# Substitutions in a minibinder against a Flavobacteriaceae toxin

The target is a toxin from Flavobacteriaceae, or possibly one domain of it.

Target sequence: MTYTLSLLARNDLSNIWEFTLEHWSSDQADKYIREIIEAIEKLCDNPQSGVDYSMVREGYGGIKVKSHMVFYRNAEGNKILIIRCATPKNGCQKQVGQITKFK

Starting binder sequence: NNSDDDDSLEMFIRFVLDVLQDEFKSEEDAKEFFEKNMLPAALKNGYEEKKVRKRFEKELEIMKNQ

Modelled complex:
């Protein structure tokens, strides 16, 4: 099973990397991103390891990595689409100032 | 089970509202989706019902006051 990162998820990872770089170091930022990617890869190897969010929407799930949550859905072709890599109290609030970016 | 999972609950509620907000036709539609879909998912994963309801109302209010 393979995965793809949505545009929003790629931006989330970039923001996590930049925040970690600013407050710690490039080595710590790279390590933290690697930990998130490794968790996603482990999910691809064992898809049942994720938290089942199918009651919200079929095929949706989540995994916790340190203080972040990785939200995903199943996609065609035996793939997983990573939708978001959320951070506690993340940003100016994905639901407010960036509504046009959904679309 | 989830003695300090407030952050995970926050991220879950914000994620669902973020992804689905354009599908909700009204505030009442969002509340119905919460009762039928979000709350049961959260309870299945060990979150306390009172905390789930409180967080949903907070995040819904934020969405409304943009």
């Amino acid at each position: 099973m393979t995965y793809t990162l949505s545009l929003l998820a790629r931006n989330d990872l970039s923001n996590i990397w930049e925040f970690t770089l600013e407050h710690w170091s490039s080595d710590q930022a790279d390590k933290y991103i690697r930990e998130i990617i490794e968790a996603i890869e482990k999910l691809c190897d064992n898809p049942q390891s994720g938290v089942d969010y199918s009651m919200v929407r079929e095929g949706y799930g989540g995994i916790k990595v340190k203080s972040h949550m990785v939200f995903y859905r199943n996609a065609e072709g035996n793939k997983i689409l990573i939708i978001r890599c959320a951070t506690p109290k993340n940003g100016c609030q994905k639901q407010v100032g960036q509504i046009t970016k959904f679309k | 089970n989830n003695s300090d999972d407030d952050d995970s609950l926050e991220m879950f509620i914000r994620f669902v509202l973020d992804v689905l907000q354009d599908e909700f036709k009204s505030e009442e539609d969002a509340k119905e989706f919460f009762e039928k879909n979000m709350l049961p998912a959260a309870l299945k994963n060990g979150y306390e019902e009172k905390k789930v309801r409180k967080r949903f109302e907070k995040e819904l209010e934020i969405m409304k006051n943009q």

All structures and binding outcomes here are computed by a model, and none comes from a laboratory measurement.

## Q21F

What happens when Gln21, in the binder's first helix, becomes phenylalanine?

Q21F is predicted to weaken binding greatly. Gln21 only grazes the target's Ile99 and Phe102, whereas Phe21 rests against its Lys101. Elsewhere, the binder's Glu10 stops packing against the target's Lys89, which may outweigh anything the ring adds. The starting design remains the parent sequence, the best so far and the basis for the next variant.

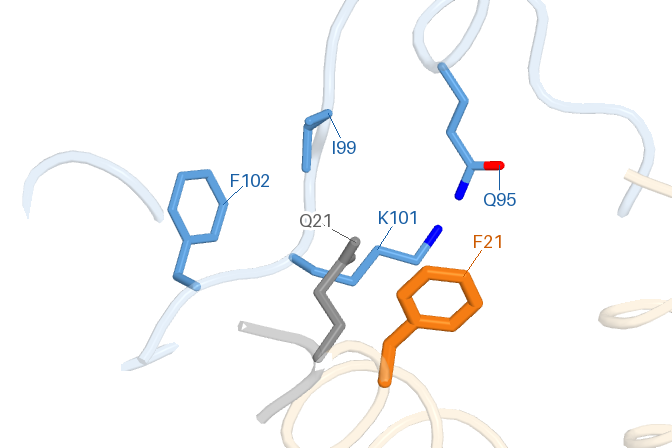
Q21F is shown with the target's Gln95, Ile99, Lys101 and Phe102, with the old side chain in gray, the new one in orange and target residues in blue. Here and below, any dashes link polar atoms that lie close in one sampled model; some don't hold up in repeat predictions, and the text doesn't count them.

## E23A

How does alanine compare with the binder's Glu23, late in the first helix?

The E23A variant is expected to be a much weaker binder and is set aside. Glu23 forms a salt bridge with the target's Arg57, which a neutral methyl group cannot do. The variant has no reliable placement on the target, suggesting that this charge pair helps anchor the helix.

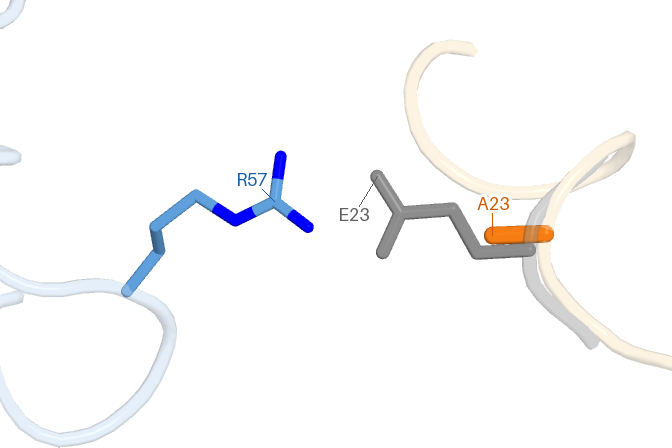
E23A is overlaid on the parent's pose beside the target's Arg57.

## E10P

What does proline do in place of the binder's Glu10, early in the same helix?

Predicted binding weakens sharply with E10P, so the parent sequence stays. Glu10 lies against the target's Lys89 and hydrogen-bonds to its backbone. With proline, the model cannot settle on a binding arrangement. Proline lacks both the polar side chain and the amide hydrogen used within a helix, so it may disturb contact and fold together.

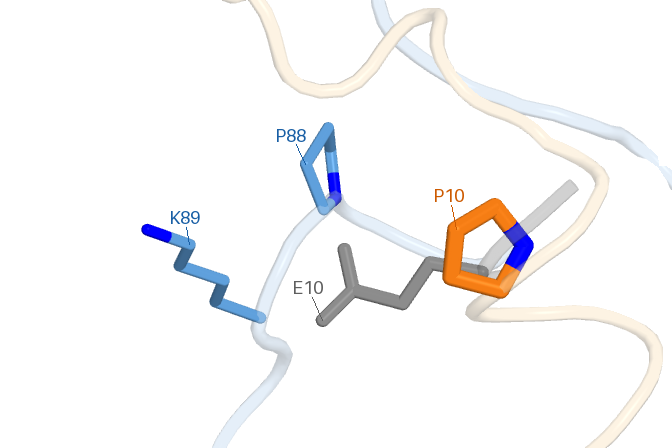
E10P is overlaid on the parent's pose near the target's Pro88 and Lys89.

## L17W

What follows from exchanging the binder's Leu17, also in the first helix, for tryptophan?

L17W is predicted to weaken binding substantially and is dropped. Leu17 has no consistent contact with the target, yet the variant cannot be placed with confidence. The contacts do not explain this, though the bulky indole might disrupt the binder's own packing.

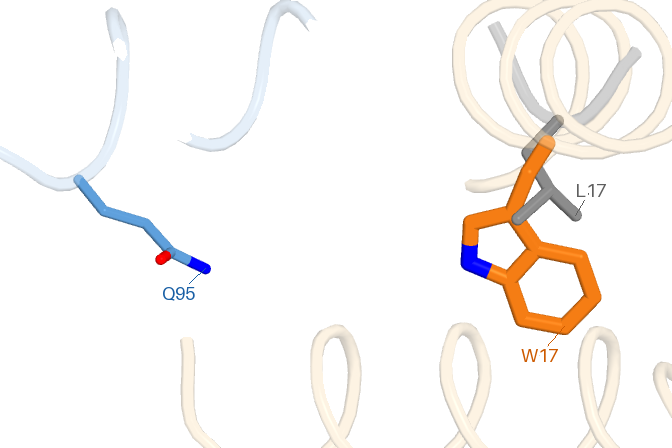
L17W is shown near the target's Gln95.

## K44R

How does arginine fare in place of Lys44 in the binder's second helix?

A much weaker binder is expected from K44R, and lysine stays. Lys44 forms a salt bridge with the target's Asp52, while Arg44 lies against its Met55 instead. The binder's neighboring Asn45 also loses contact with the target's Val51. The charge is unchanged, so the length and shape of the side chain probably matter here.

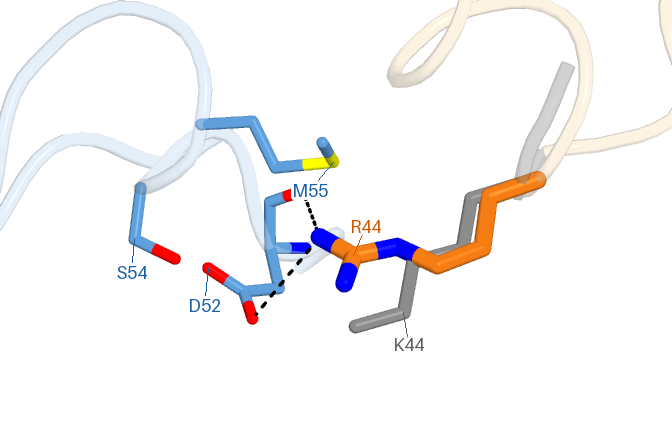
K44R is shown with the target's Asp52, Ser54 and Met55.

## D7M

What is the effect of methionine at the binder's Asp7, near the start of the first helix?

D7M is predicted to weaken binding greatly and is not kept. Asp7 sits against the target's Pro88, but the variant has no dependable bound arrangement. Methionine might seem a natural partner for a proline ring. However, aspartate often stabilizes the beginning of a helix, and that role may count for more.

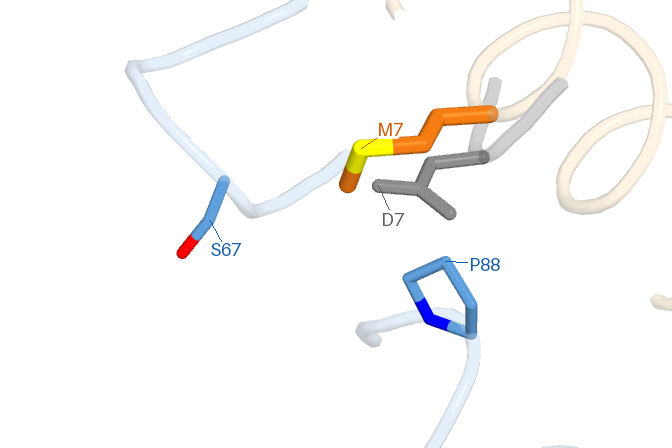
D7M is shown with the target's Ser67 and Pro88.

## E59A

What happens when Glu59, in the binder's third helix, is shortened to alanine?

This variant is expected to be a far weaker binder, leaving the parent sequence unchanged. Glu59 makes no lasting target contact in the starting design, but without it the predicted complex becomes uncertain. No direct contact accounts for the result.

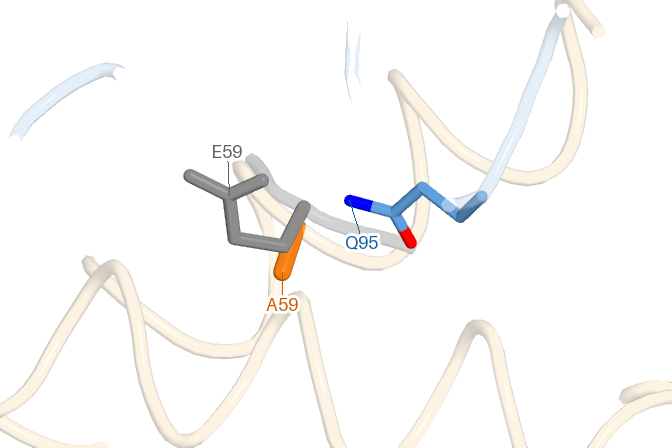
E59A is overlaid on the parent's pose near the target's Gln95.

## S8V

How does valine compare with Ser8 in the binder's first helix?

S8V is predicted to strengthen binding, and this variant becomes the parent sequence. Ser8 hydrogen-bonds to the target's Lys64, whereas Val8 nestles against that same residue. The binder's Glu10 also gains contact with the target's Pro88. Lysine has a long hydrocarbon stem, and covering it may be worth more than a hydrogen bond for which water competes.

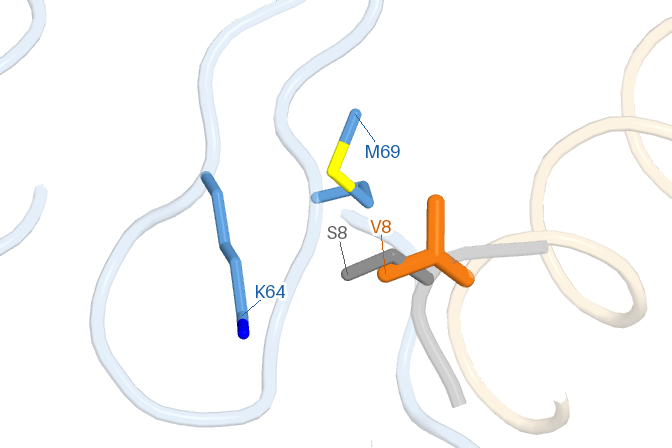
S8V is shown with the target's Lys64 and Met69.

## E23Y

What does tyrosine do in place of the binder's Glu23?

E23Y is predicted to weaken binding sharply, so glutamate stays. The salt bridge to the target's Arg57 is no longer possible, and the binder's placement becomes unreliable. Tyrosine can in principle stack against arginine, but it fares poorly here, as alanine does. The likely common cause is the missing negative charge.

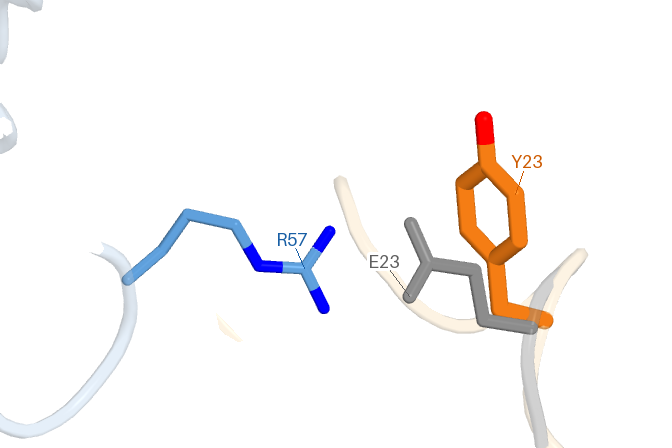
E23Y is overlaid on the parent's pose beside the target's Arg57.

## M11Y and L20Y

What happens when the binder's Met11 and Leu20, both in the first helix, become tyrosines?

The pair is expected to give a much weaker binder and is discarded. Met11 fits among the target's His68, Met69, Phe71, Ala86, Thr87 and Pro88, while Leu20 only brushes its Val56 and Arg57. The variant finds no convincing position on the target. A rigid ring may not fit where flexible methionine does, but neither substitution is tested alone.

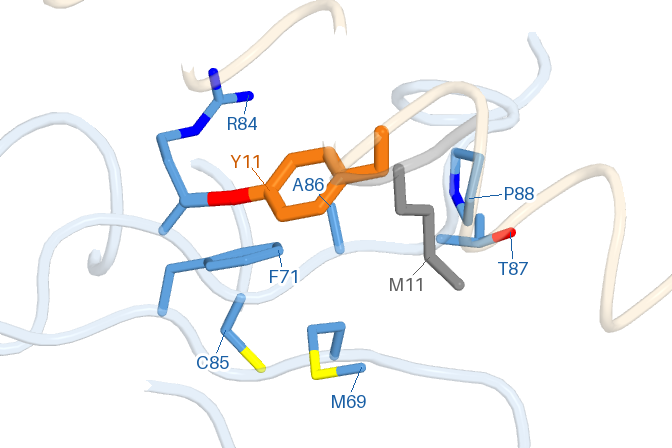
M11Y is shown with the target's Met69, Phe71, Arg84, Cys85, Ala86, Thr87 and Pro88.

## N45L

How does leucine fare in place of Asn45 in the binder's second helix?

Predicted binding weakens with N45L, and asparagine is retained. Leu45 keeps asparagine's contact with the target's Val51 and adds its Tyr53. The binder's Val8 and Ala41 gain contacts with the target's Met69 and Met55, respectively, and its Asp7 forms a salt bridge with the target's Lys94. However, the binder's Lys44 loses its salt bridge to the target's Asp52, as with K44R. That pairing may be worth more than the additions.

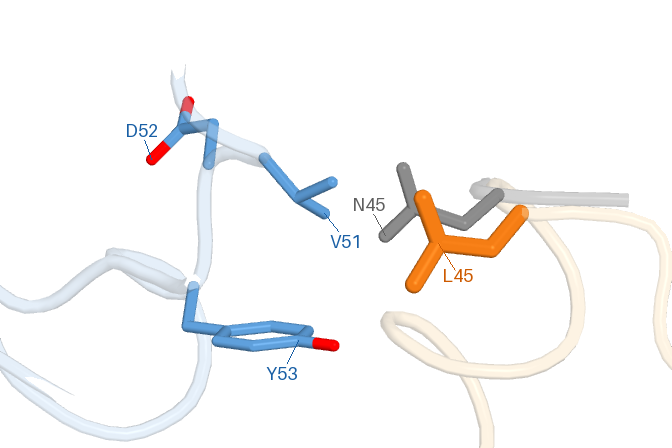
N45L is shown with the target's Val51, Asp52 and Tyr53.

## E10K and K25V

What comes of changing the binder's Glu10 to lysine and its Lys25, in the loop after the first helix, to valine?

Together they are predicted to weaken binding greatly, and neither is kept. Glu10 touches the target's Pro88 and Lys89 and hydrogen-bonds to the latter's backbone. Lys10 keeps only Pro88, bonding to that backbone instead. Lys25 has no regular partner, and Val25 just skims the target's Lys103.

The binder's Arg14 shifts its backbone hydrogen bond from the target's Thr87 to Asn90. Its Phe15 gains contact with the target's Cys92, and its Asp4 loses a salt bridge to the target's Lys64. Repulsion between Lys10 and the target's Lys89 could drive this rearrangement, although the two substitutions cannot be separated.

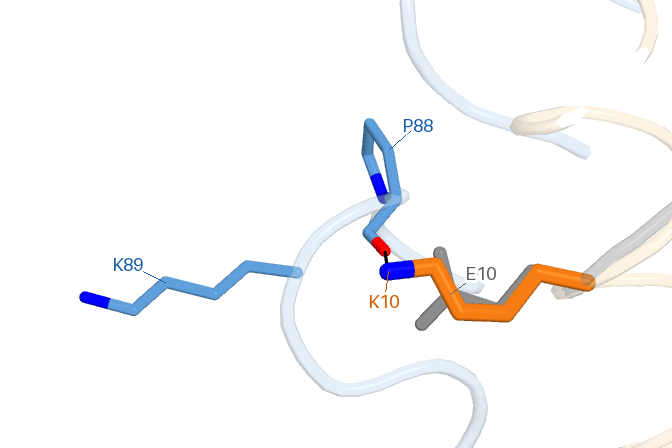
E10K is shown with the target's Pro88 and Lys89.

## E59S

What is the effect of serine at the binder's Glu59?

The E59S variant is expected to be a far weaker binder and is set aside. In the current parent sequence, Glu59 forms a salt bridge with the target's Lys89, while Ser59 has no steady partner. The binder's Glu10 also loses the target's Pro88, and its Lys44 loses the bridge to the target's Asp52. Since E59A fares poorly even without a bridge to lose, glutamate may contribute more broadly, through overall charge or the binder's shape.

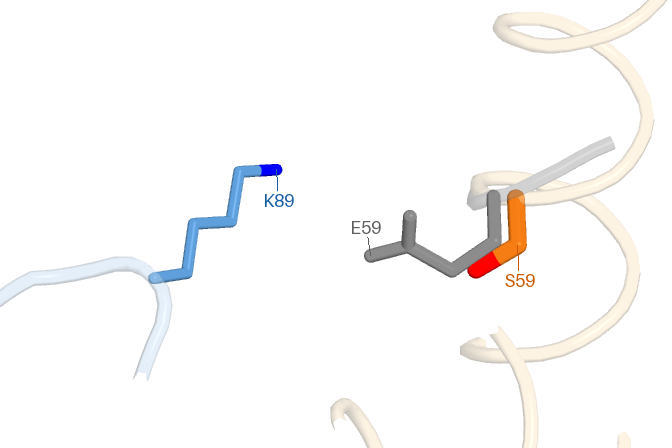
E59S is shown beside the target's Lys89.

## Q21F and I62V

How does Q21F fare when paired with I62V in the binder's third helix?

Predicted binding is essentially unchanged, and the parent sequence stands. Here Gln21 rests against the target's Thr100, while Phe21 makes no consistent contact. Both Ile62 and Val62 only graze the target's Lys89. The contacts do not explain why the earlier penalty of Q21F is absent. S8V is now present too, so I62V cannot be credited.

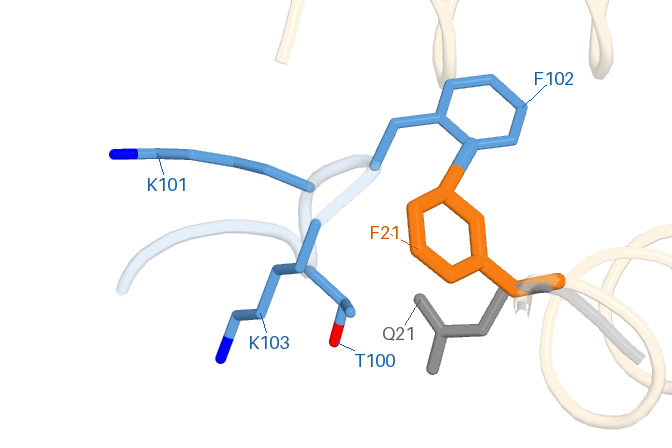
Q21F is shown with the target's Thr100, Lys101, Phe102 and Lys103.

## L20F

What does phenylalanine do in place of the binder's Leu20?

A stronger binder is expected from L20F, which joins S8V in the parent sequence. Leu20 hardly reaches the target's Val56 and Arg57, but Phe20 presses against both and against its Tyr60. The binder's Lys44 also gains contact with the target's Met55. The ring probably fills spare room, enough to offset both the loss of the binder's Asp4 bridge to the target's Lys64 and the approach of its Arg55 to the target's like-charged Lys89. This hints that M11Y is the larger problem in the tyrosine pair, though tyrosine's hydroxyl could also matter at position 20.

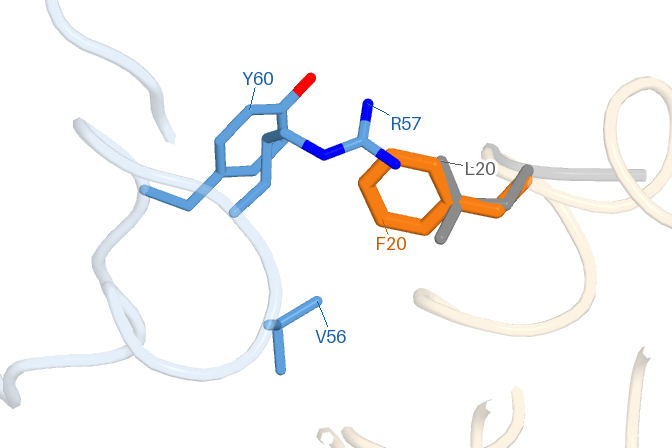
L20F is shown with the target's Val56, Arg57 and Tyr60.

## V19E and M63I

What happens when the binder's Val19, in the first helix, becomes glutamate and its Met63, in the third, becomes isoleucine?

The pair is predicted to strengthen binding, and both substitutions are carried forward. Val19 only brushes the target's Tyr60 and Ile83, whereas the longer Glu19 lies against both and hydrogen-bonds to Tyr60. Ile63 keeps methionine's contact with the target's Phe102 and adds its Thr100. Either change could supply the gain. The binder's Glu59 loses its bridge to the target's Lys89, so that bridge appears dispensable here.

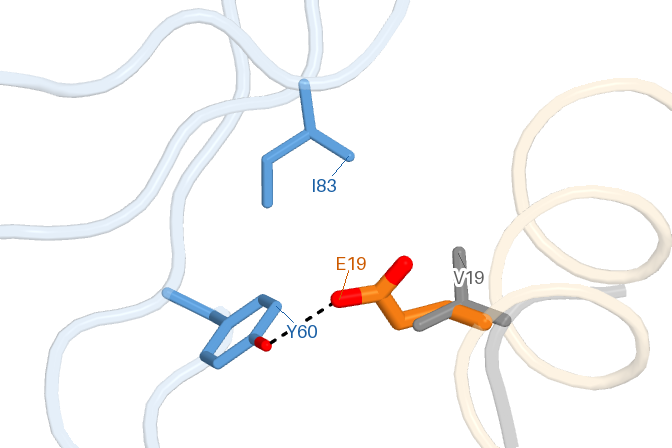
V19E is shown with the target's Tyr60 and Ile83.

## The resulting design

Which design is best overall?

The binder carrying S8V, V19E, L20F and M63I is expected to be much stronger than the starting design, and its interface is predicted with confidence.

Final binder sequence: NNSDDDDVLEMFIRFVLDEFQDEFKSEEDAKEFFEKNMLPAALKNGYEEKKVRKRFEKELEIIKNQ

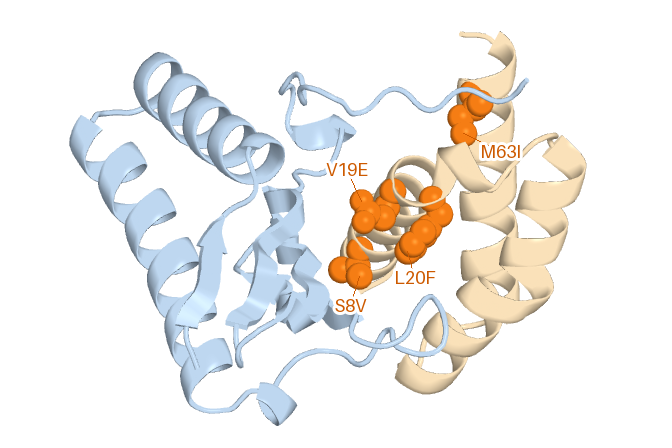
The final complex shows the target in pale blue and the binder in pale orange, with side chains that differ from the start as orange spheres.

## What does this target want from a binder?

The predictions favor a first helix with a hydrophobic face. The binder's Met11, Phe12, Phe15 and Val16 cover the target around Val56, Tyr60, Met69 and Phe71, though none is varied alone. A small nonpolar side chain suits binder position 8, against the target's Lys64, and phenylalanine suits position 20, against its Val56, Arg57 and Tyr60.

Acidic side chains border that face. The binder's Glu23 pairs with the target's Arg57, its Asp18 with Arg84, its Glu10 with the Lys89 backbone and its Glu19 with Tyr60. In the binder's second helix, the predictions favor Lys44 and Asn45 beside the target's Asp52 and Val51. The binder's Phe24, Ala30, Leu60 and Ile63 gather around the target's Phe102, although Ile63, like Glu19, is supported only as part of a pair.

The predictions argue against removing the acids at binder positions 7, 10, 23 and 59, putting tryptophan at 17, or introducing tyrosines at 11 and 20 together. They also disfavor changes that break the salt bridge between the binder's Lys44 and the target's Asp52, even when new contacts form in exchange.